# Shaping a nanobody against a CheW-like protein

The target is a CheW-like domain-containing protein from the bacterial family Paenibacillaceae. The site of interest consists mostly of strands, with contributions from a helix and loops, and mixes hydrophobic, polar and charged side chains.

Target sequence: MKNYIVLGLNGEKYALSISEIQEIIKVQPITEVPCDKPFVKGVINLRGRIVPVIGLSARFGAEEAEQGPSARIVIVSSEADDIGIGVDSVDQVASFDEILPPAADNSAVASRDYLAGIGKLGDRLVSILDLKAVLGLRGEL

Starting binder, a 113-residue nanobody: QVQLQESGGGLVQPGGSLRLSCAASGTSIGLKFGGWYRQAPGKERELVASIYGRSLIEYAESVEGRFTISRDNVKNTLYLQMNSLKPEDTAMYYCRDFETDSWGQGTQVTVSS

Structure prediction before any mutation:
Amino acid sequence: MKNYIVLGLNGEKYALSISEIQEIIKVQPITEVPCDKPFVKGVINLRGRIVPVIGLSARFGAEEAEQGPSARIVIVSSEADDIGIGVDSVDQVASFDEILPPAADNSAVASRDYLAGIGKLGDRLVSILDLKAVLGLRGEL
Amino acid sequence: QVQLQESGGGLVQPGGSLRLSCAASGTSIGLKFGGWYRQAPGKERELVASIYGRSLIEYAESVEGRFTISRDNVKNTLYLQMNSLKPEDTAMYYCRDFETDSWGQGTQVTVSS
């Protein structure tokens, strides 16, 4: 059985498998750095390690919302390094009753490209992120 | 297979303290993402405190400031320090490993005057 962490972003719910997450931290000041990837917000110092942080909304090609008190950074491992994903909230641990294929796109082709599936939780649907697609690993775009 | 065993419950007077332990055994590194739940008679099981790796800890509003969750990585054990206990804290307390979705059998906490 797989458990997921449900994340809030711009009023929508997304999920990541717990097995892909190293830790979740409260937001801390992000040091902006020059970067040619617009979704990279900067870096944080996580117990002496420099960890880049991406904005998930910006990754989807949307504007980042202002950082609220519920904002969190989800630390995931890439093949080389840890990466932080900025989200508006971390809500709950969920086990989905059913996982459906990603929905056919309507007007947001990029958002479907970042999904691994749709989790069904009672009457609600939660988009499950494809972490490798979100991170753009290996530059294969 | 991860097995979880709670201990440390008991009878205590209001204002007292208890420390619950949840030892993980079996395959490995349980309780890195984990939590304590409680269930009072006739009520649904509710999350009391959770830990998400080294940094993020969340508490139910009803216990914030009184309860402290912690994890000993060497002993693979999740703790719940409960201070300033109230009669409404009376419940069966369960630990849960979020990654494997494993539960302990529970330990009873009874707070009575």
């Amino acid at each position: 059985m797989k458990n997921y962490i449900v994340l809030g972003l711009n009023g929508e719910k997304y999920a990541l498998s717990i097995s892909e997450i190293q830790e979740i931290i409260k937001v801390q000041p992000i040091t902006e750095v020059p970067c040619d990837k617009p979704f990279v917000k900067g870096v944080i110092n996580l117990r002496g390690r420099i960890v880049p942080v991406i904005g998930l909304s910006a990754r989807f090609g949307a504007e980042e919302a202002e950082q609220g008190p519920s904002a969190r950074i989800v630390i995931v491992s890439s093949e080389a390094d840890d990466i932080g994903i900025g989200v508006d909230s971390v809500d709950q641990v969920a086990s989905f009753d059913e996982i459906l294929p990603p929905a056919a796109d309507n007007s947001a082709v990029a958002s479907r490209d970042y999904l691994a599936g749709i989790g069904k939780l009672g009457d609600r649907l939660v988009s499950i992120l494809d972490l490798k697609a979100v991170l753009g690993l290996r530059g294969e775009l | 297979q991860v097995q979880l065993q709670e201990s440390g419950g008991g009878l205590v007077q209001p204002g007292g303290s208890l420390r619950l332990s949840c030892a993980a055994s079996g395959t490995s590194i349980g309780l890195k993402f984990g939590g304590w739940y409680r269930q009072a008679p006739g009520k649904e099981r509710e999350l009391v405190a959770s830990i998400y790796g080294r940094s993020l800890i969340e508490y139910a509003e009803s216990v914030e400031g009184r309860f402290t969750i912690s994890r000993d990585n060497v002993k693979n054990t999740l703790y719940l320090q409960m201070n300033s206990l109230k009669p409404e804290d009376t419940a069966m307390y369960y630990c849960r490993d979020f990654e494997t979705d494993s539960w302990g059998q529970g330990t009873q906490v009874t707070v009575s005057s």

All structures here are computed rather than measured, as is every judgement that a change strengthens, weakens or preserves binding. Residues are numbered sequentially along each chain, not by an antibody scheme. Each variant is made from the baseline, the best design so far, and compared with it.

## The CDR2 and CDR3 loops

Say we engineer Y52L into the binder's CDR2. Gain, loss, or no real change in binding?

Prediction: Loss. An aromatic ring and its hydroxyl give way to a smaller, branched side chain. Neither the starting design nor this variant can be placed reliably on the target, so contacts cannot explain the result. Y52 stays.

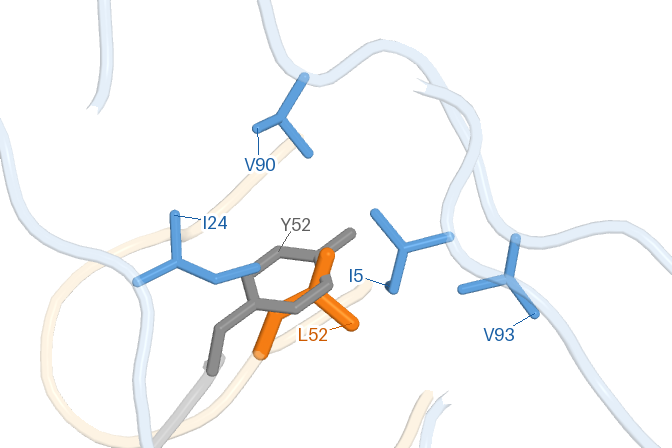
Y52L beside target I5, I24, V90 and V93, with the old side chain gray, the new one orange and target residues blue. Here and below, any dashes link polar atoms that lie close in one sampled model; the text follows the consensus of the predictions, so the two can differ.

Is the L56F variant, also in CDR2, going to bind the target worse?

Prediction: Yes, worse. Phenylalanine keeps the position hydrophobic but is larger and flatter than leucine. Shape may matter here, though there is no dependable model of the complex to confirm it. L56 stays.

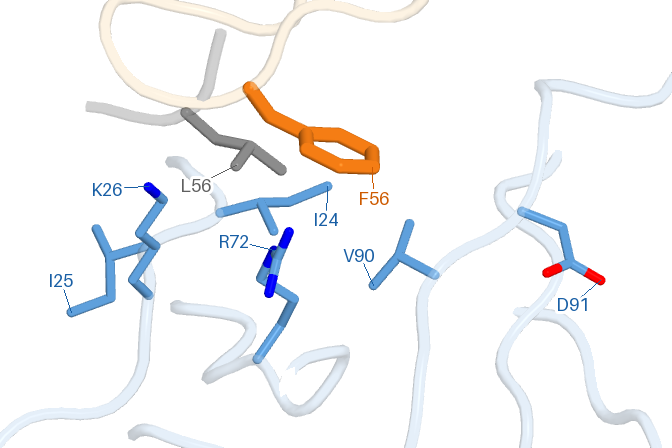
L56F with target I24, I25, K26 and R72.

Does combining R54E and L56P in CDR2 with F98M in CDR3 compromise binding relative to the baseline?

Prediction: Yes, it compromises it. The variant reverses a charge, constrains the backbone with proline and trades a ring for a flexible chain. Its placement is uncertain, and no single change can be blamed. None is kept.

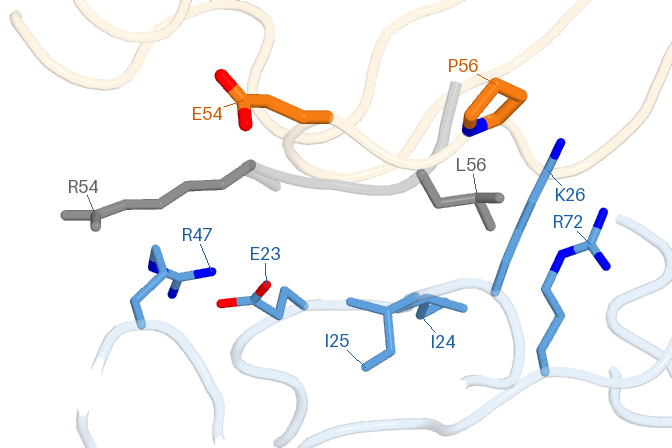
L56P and R54E with target E23, I24, I25, K26, R47 and R72.

What's the verdict on Y52W and S55N in CDR2, together with F98V in CDR3?

Prediction: Unfavourable, with weaker binding. Both CDR2 side chains grow while the CDR3 one shrinks. Again there are no trustworthy contacts to interpret, and the starting design remains the baseline.

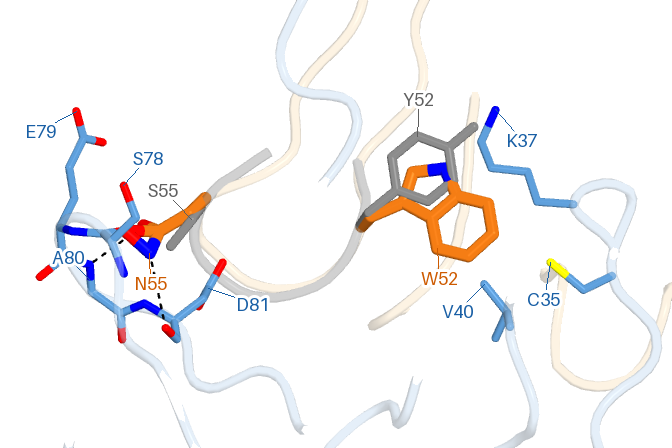
S55N and Y52W, with the old binder laid onto the new pose, near target C35, K37, V40 and S78 to D81.

Is F98W, in CDR3, a help, a hindrance, or neither for binding the target?

Prediction: A help. With F98 the binder has no well-defined position on the target, and with W98 it acquires one. The tryptophan rests against target I5, I18 and V93, and its backbone hydrogen-bonds to target N3. The larger ring probably covers this hydrophobic patch, formed by strands and a helix, more fully. F98W joins the baseline.

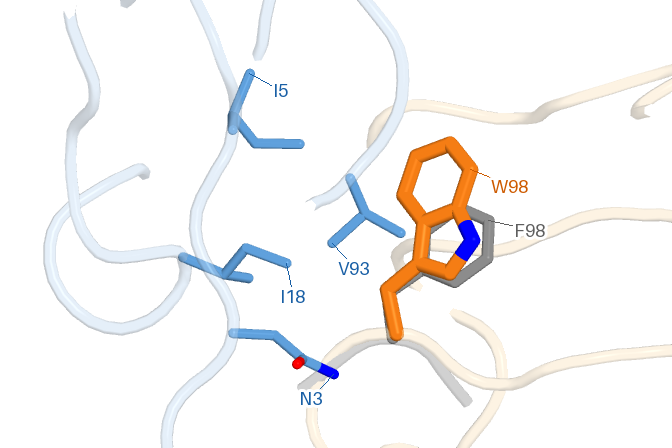
F98W with target N3, I5, I18 and V93.

## CDR1, CDR2 and the target's strands

Put plainly, does F33Y in CDR1 help or harm binding?

Prediction: It harms, and greatly. Binder F33 lies against target I18, I21, Q22 and E23, whereas the tyrosine variant cannot be placed with confidence. The only addition is a hydroxyl, which may crowd the site or be buried without a hydrogen-bond partner. The change is dropped.

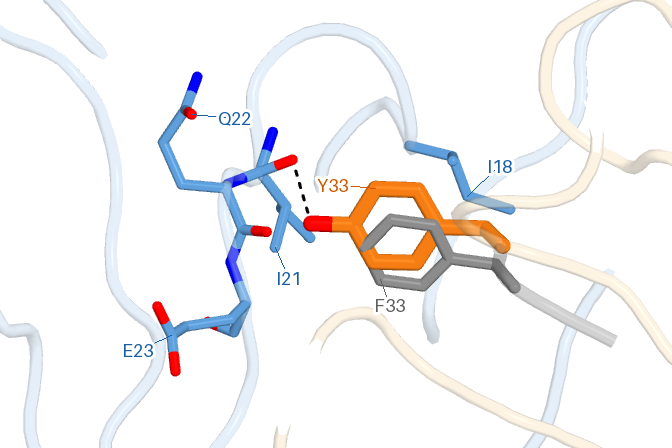
F33Y with target I18, I21, Q22 and E23.

Suppose we put L56H into CDR2. Is that a gain, a loss, or no real change?

Prediction: A large loss. Binder L56 nestles against target I24, K26 and R72, and with histidine the modelled complex becomes unreliable. Lysine and arginine have long hydrocarbon stems that a leucine can lean on. Since phenylalanine also fares worse, albeit in an earlier baseline, the position seems to prefer an aliphatic side chain to a ring. L56 is retained.

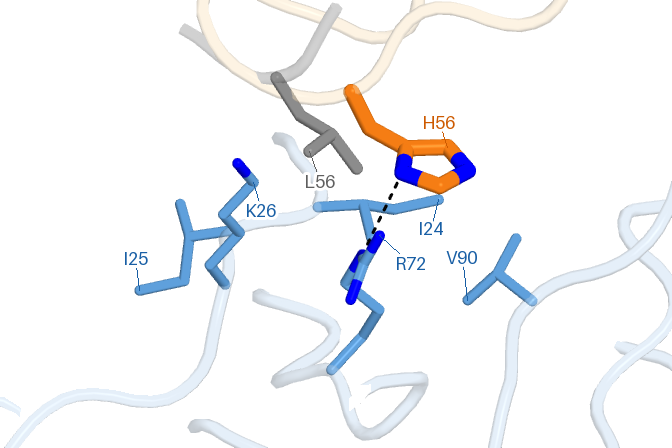
L56H with target I24, I25, K26, R72 and V90.

Will the F33L variant, in CDR1, bind the target worse?

Prediction: No, far better. Of the target residues F33 touches (I18, I21, Q22 and E23), leucine keeps only I21. Over in CDR3, binder R96 gains a hydrogen bond to target N3, while binder E99 loses contact with target I18.

A side chain can thus touch less and still serve better. Taken with the tyrosine result, this suggests a tight spot where a smaller nonpolar residue lets the rest of the binder settle. F33L is carried forward alongside F98W.

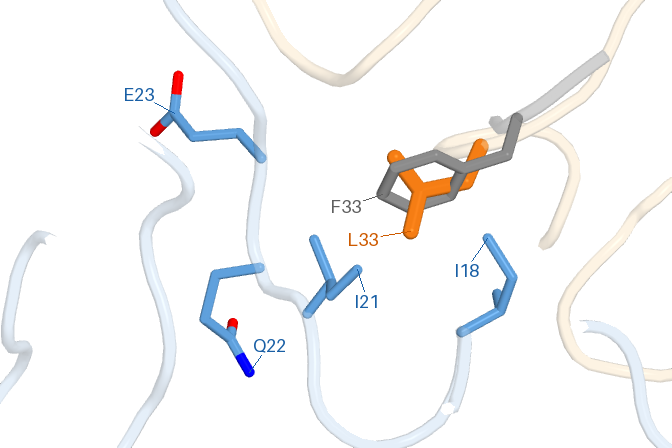
F33L with target I18, I21, Q22 and E23.

## Charged positions across the loops

Do Y52I and R54E in CDR2, plus R96D in CDR3, compromise binding relative to the baseline?

Prediction: Yes, severely. In the baseline, binder Y52 lies against target I24 and the two share a backbone-to-backbone hydrogen bond. Binder R54 touches the like-charged target R47, and binder R96 hydrogen-bonds to target N3. The variant has no credible binding geometry. Losing the ring or the arginine's reach to N3 could each be costly, but the effects cannot be separated. The baseline stands.

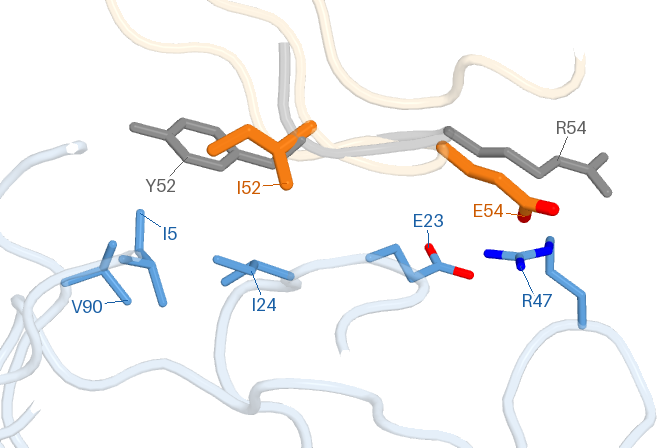
Y52I and R54E, with the variant laid onto the earlier design's pose, near target I5, E23, I24, R47 and V90.

What's the verdict on G30N and K32R in CDR1, combined with R54E in CDR2?

Prediction: Favourable, as binding improves. Binder K32 has no lasting contact with the target, but R32 hydrogen-bonds to the backbone of target Q22, a role suited to arginine's long, donor-rich side chain. Binder E54 still touches target R47, in a loop, without putting two positive charges together. Position 30 makes no consistent contact before or after.

The new bond and the relief of repulsion are both plausible causes, but neither is tested alone, and R54E also appears in two losing combinations. All three changes enter the baseline.

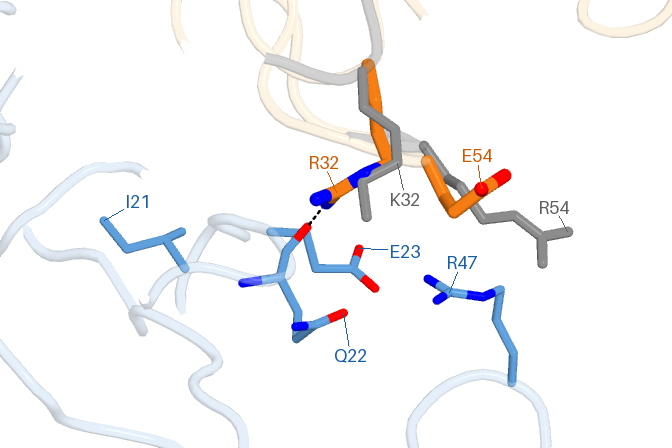
R54E and K32R with target I21, Q22, E23 and R47.

## CDR3 by the helix, CDR2 by the strand

Would you call E99Y, in CDR3, a help, a hindrance, or neither?

Prediction: A hindrance. In the current baseline, binder E99 is back against target I18, in the helix. Tyrosine meets target S19 instead, so the glutamate's charge and its I18 contact both disappear. Either might matter on this evidence. E99 stays.

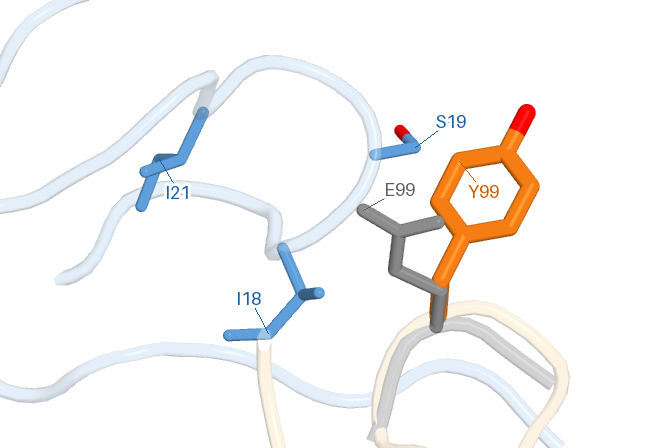
E99Y with target I18, S19 and I21.

In plain terms, does G53E in CDR2 help or harm binding?

Prediction: It harms, by a wide margin. Binder G53 just grazes target E23, and the glutamate variant loses its well-defined placement. A likely reason is that it adds bulk and negative charge beside another glutamate. The loop may also need glycine's backbone freedom. G53 is kept.

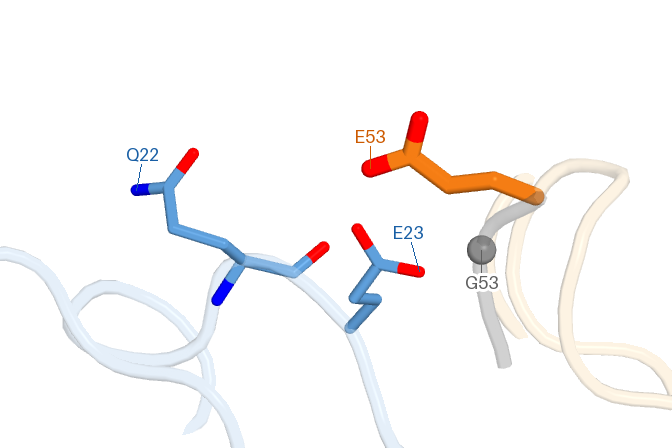
G53E with target Q22 and E23.

Say we introduce E99L into CDR3. Does binding gain, lose, or hold steady?

Prediction: It loses. Leucine preserves the glutamate's contact with target I18 and adds target S19, so lost contact does not explain the result. Leucine and tyrosine both remove a negative charge and both reach S19, and either feature may be unwelcome. The baseline keeps E99.

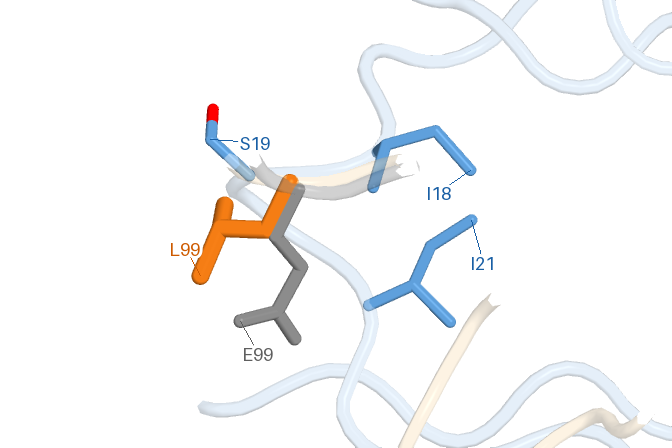
E99L with target I18, S19 and I21.

Is the S55K variant, in CDR2, going to bind worse?

Prediction: Yes, far worse. Binder S55 only brushes target I25, and lysine makes no sustained contact. So small a difference hardly explains so large a drop. Serine may help shape the loop, though that is conjecture. S55 stays.

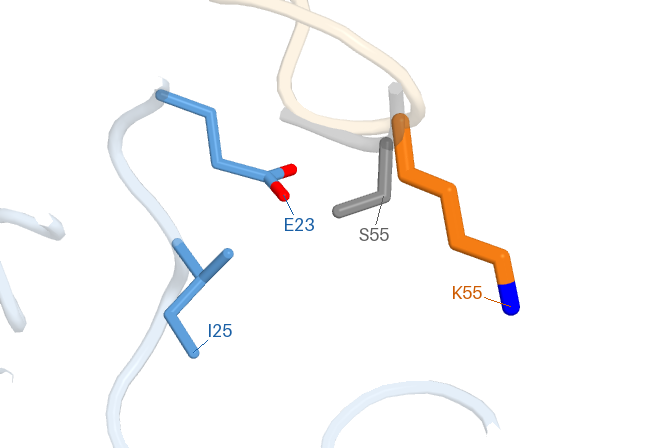
S55K with target E23 and I25.

Does Y52R, in CDR2, compromise binding compared with the baseline?

Prediction: Yes, heavily. Binder Y52 holds target I24 through close packing and a hydrogen bond between backbones, while the arginine variant has no reliable position on the target. Arginine could in principle make the same backbone bond, so tyrosine's side chain probably supports that pairing. This fits the losses with leucine alone and with tryptophan or isoleucine in combinations. Y52 is retained.

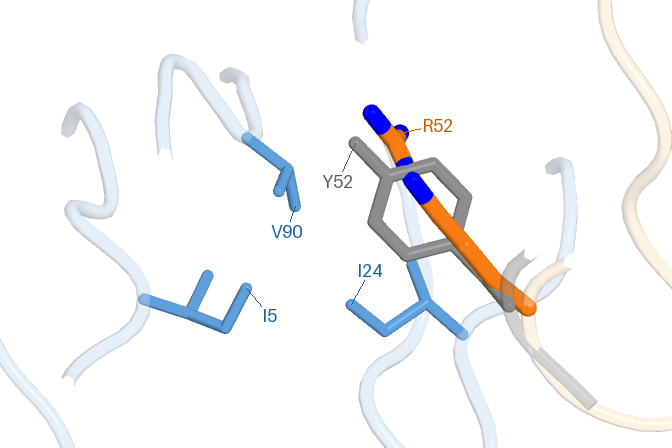
Y52R with target I5, I24 and V90.

## The whole interface

The best design carries G30N, K32R, F33L, R54E and F98W. It is predicted to bind far better than the start, with a confidently modelled interface.

Final sequence: QVQLQESGGGLVQPGGSLRLSCAASGTSINLRLGGWYRQAPGKERELVASIYGESLIEYAESVEGRFTISRDNVKNTLYLQMNSLKPEDTAMYYCRDWETDSWGQGTQVTVSS

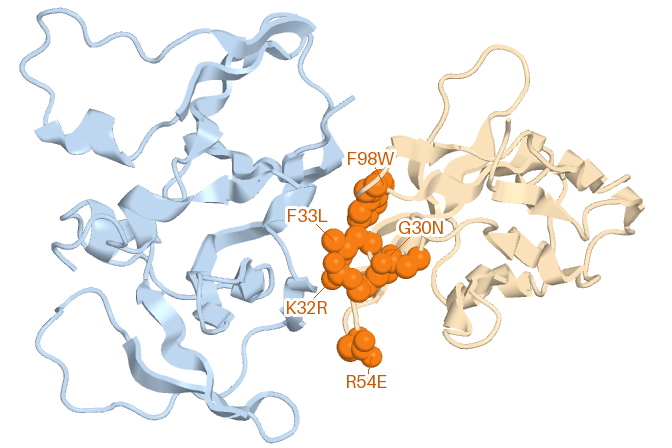
The final complex, with the target pale blue, the binder pale orange and side chains that differ from the start as orange spheres.

The predictions favour a binder that follows the target strand from Q22 to K26 and covers the neighbouring hydrophobic patch. They prefer tryptophan at binder position 98 against target I18 and V93, a compact leucine at 33 against target I21, tyrosine at 52 paired with target I24, and leucine at 56 across target I24, I25 and K26.

Polar contacts complete the model. Binder R32 bonds to the backbone of target Q22, and binder E54 sits by target R47, choices favoured as part of a group. Binder R96 and D101 hydrogen-bond to target N3, and binder E58 forms a salt bridge with target R72, although no variant tests these individually.

The same predictions argue for keeping G53 and S55 small and E99 acidic. They count against rings at 33 and 56, replacements for Y52, and long, charged side chains at 53 and 55.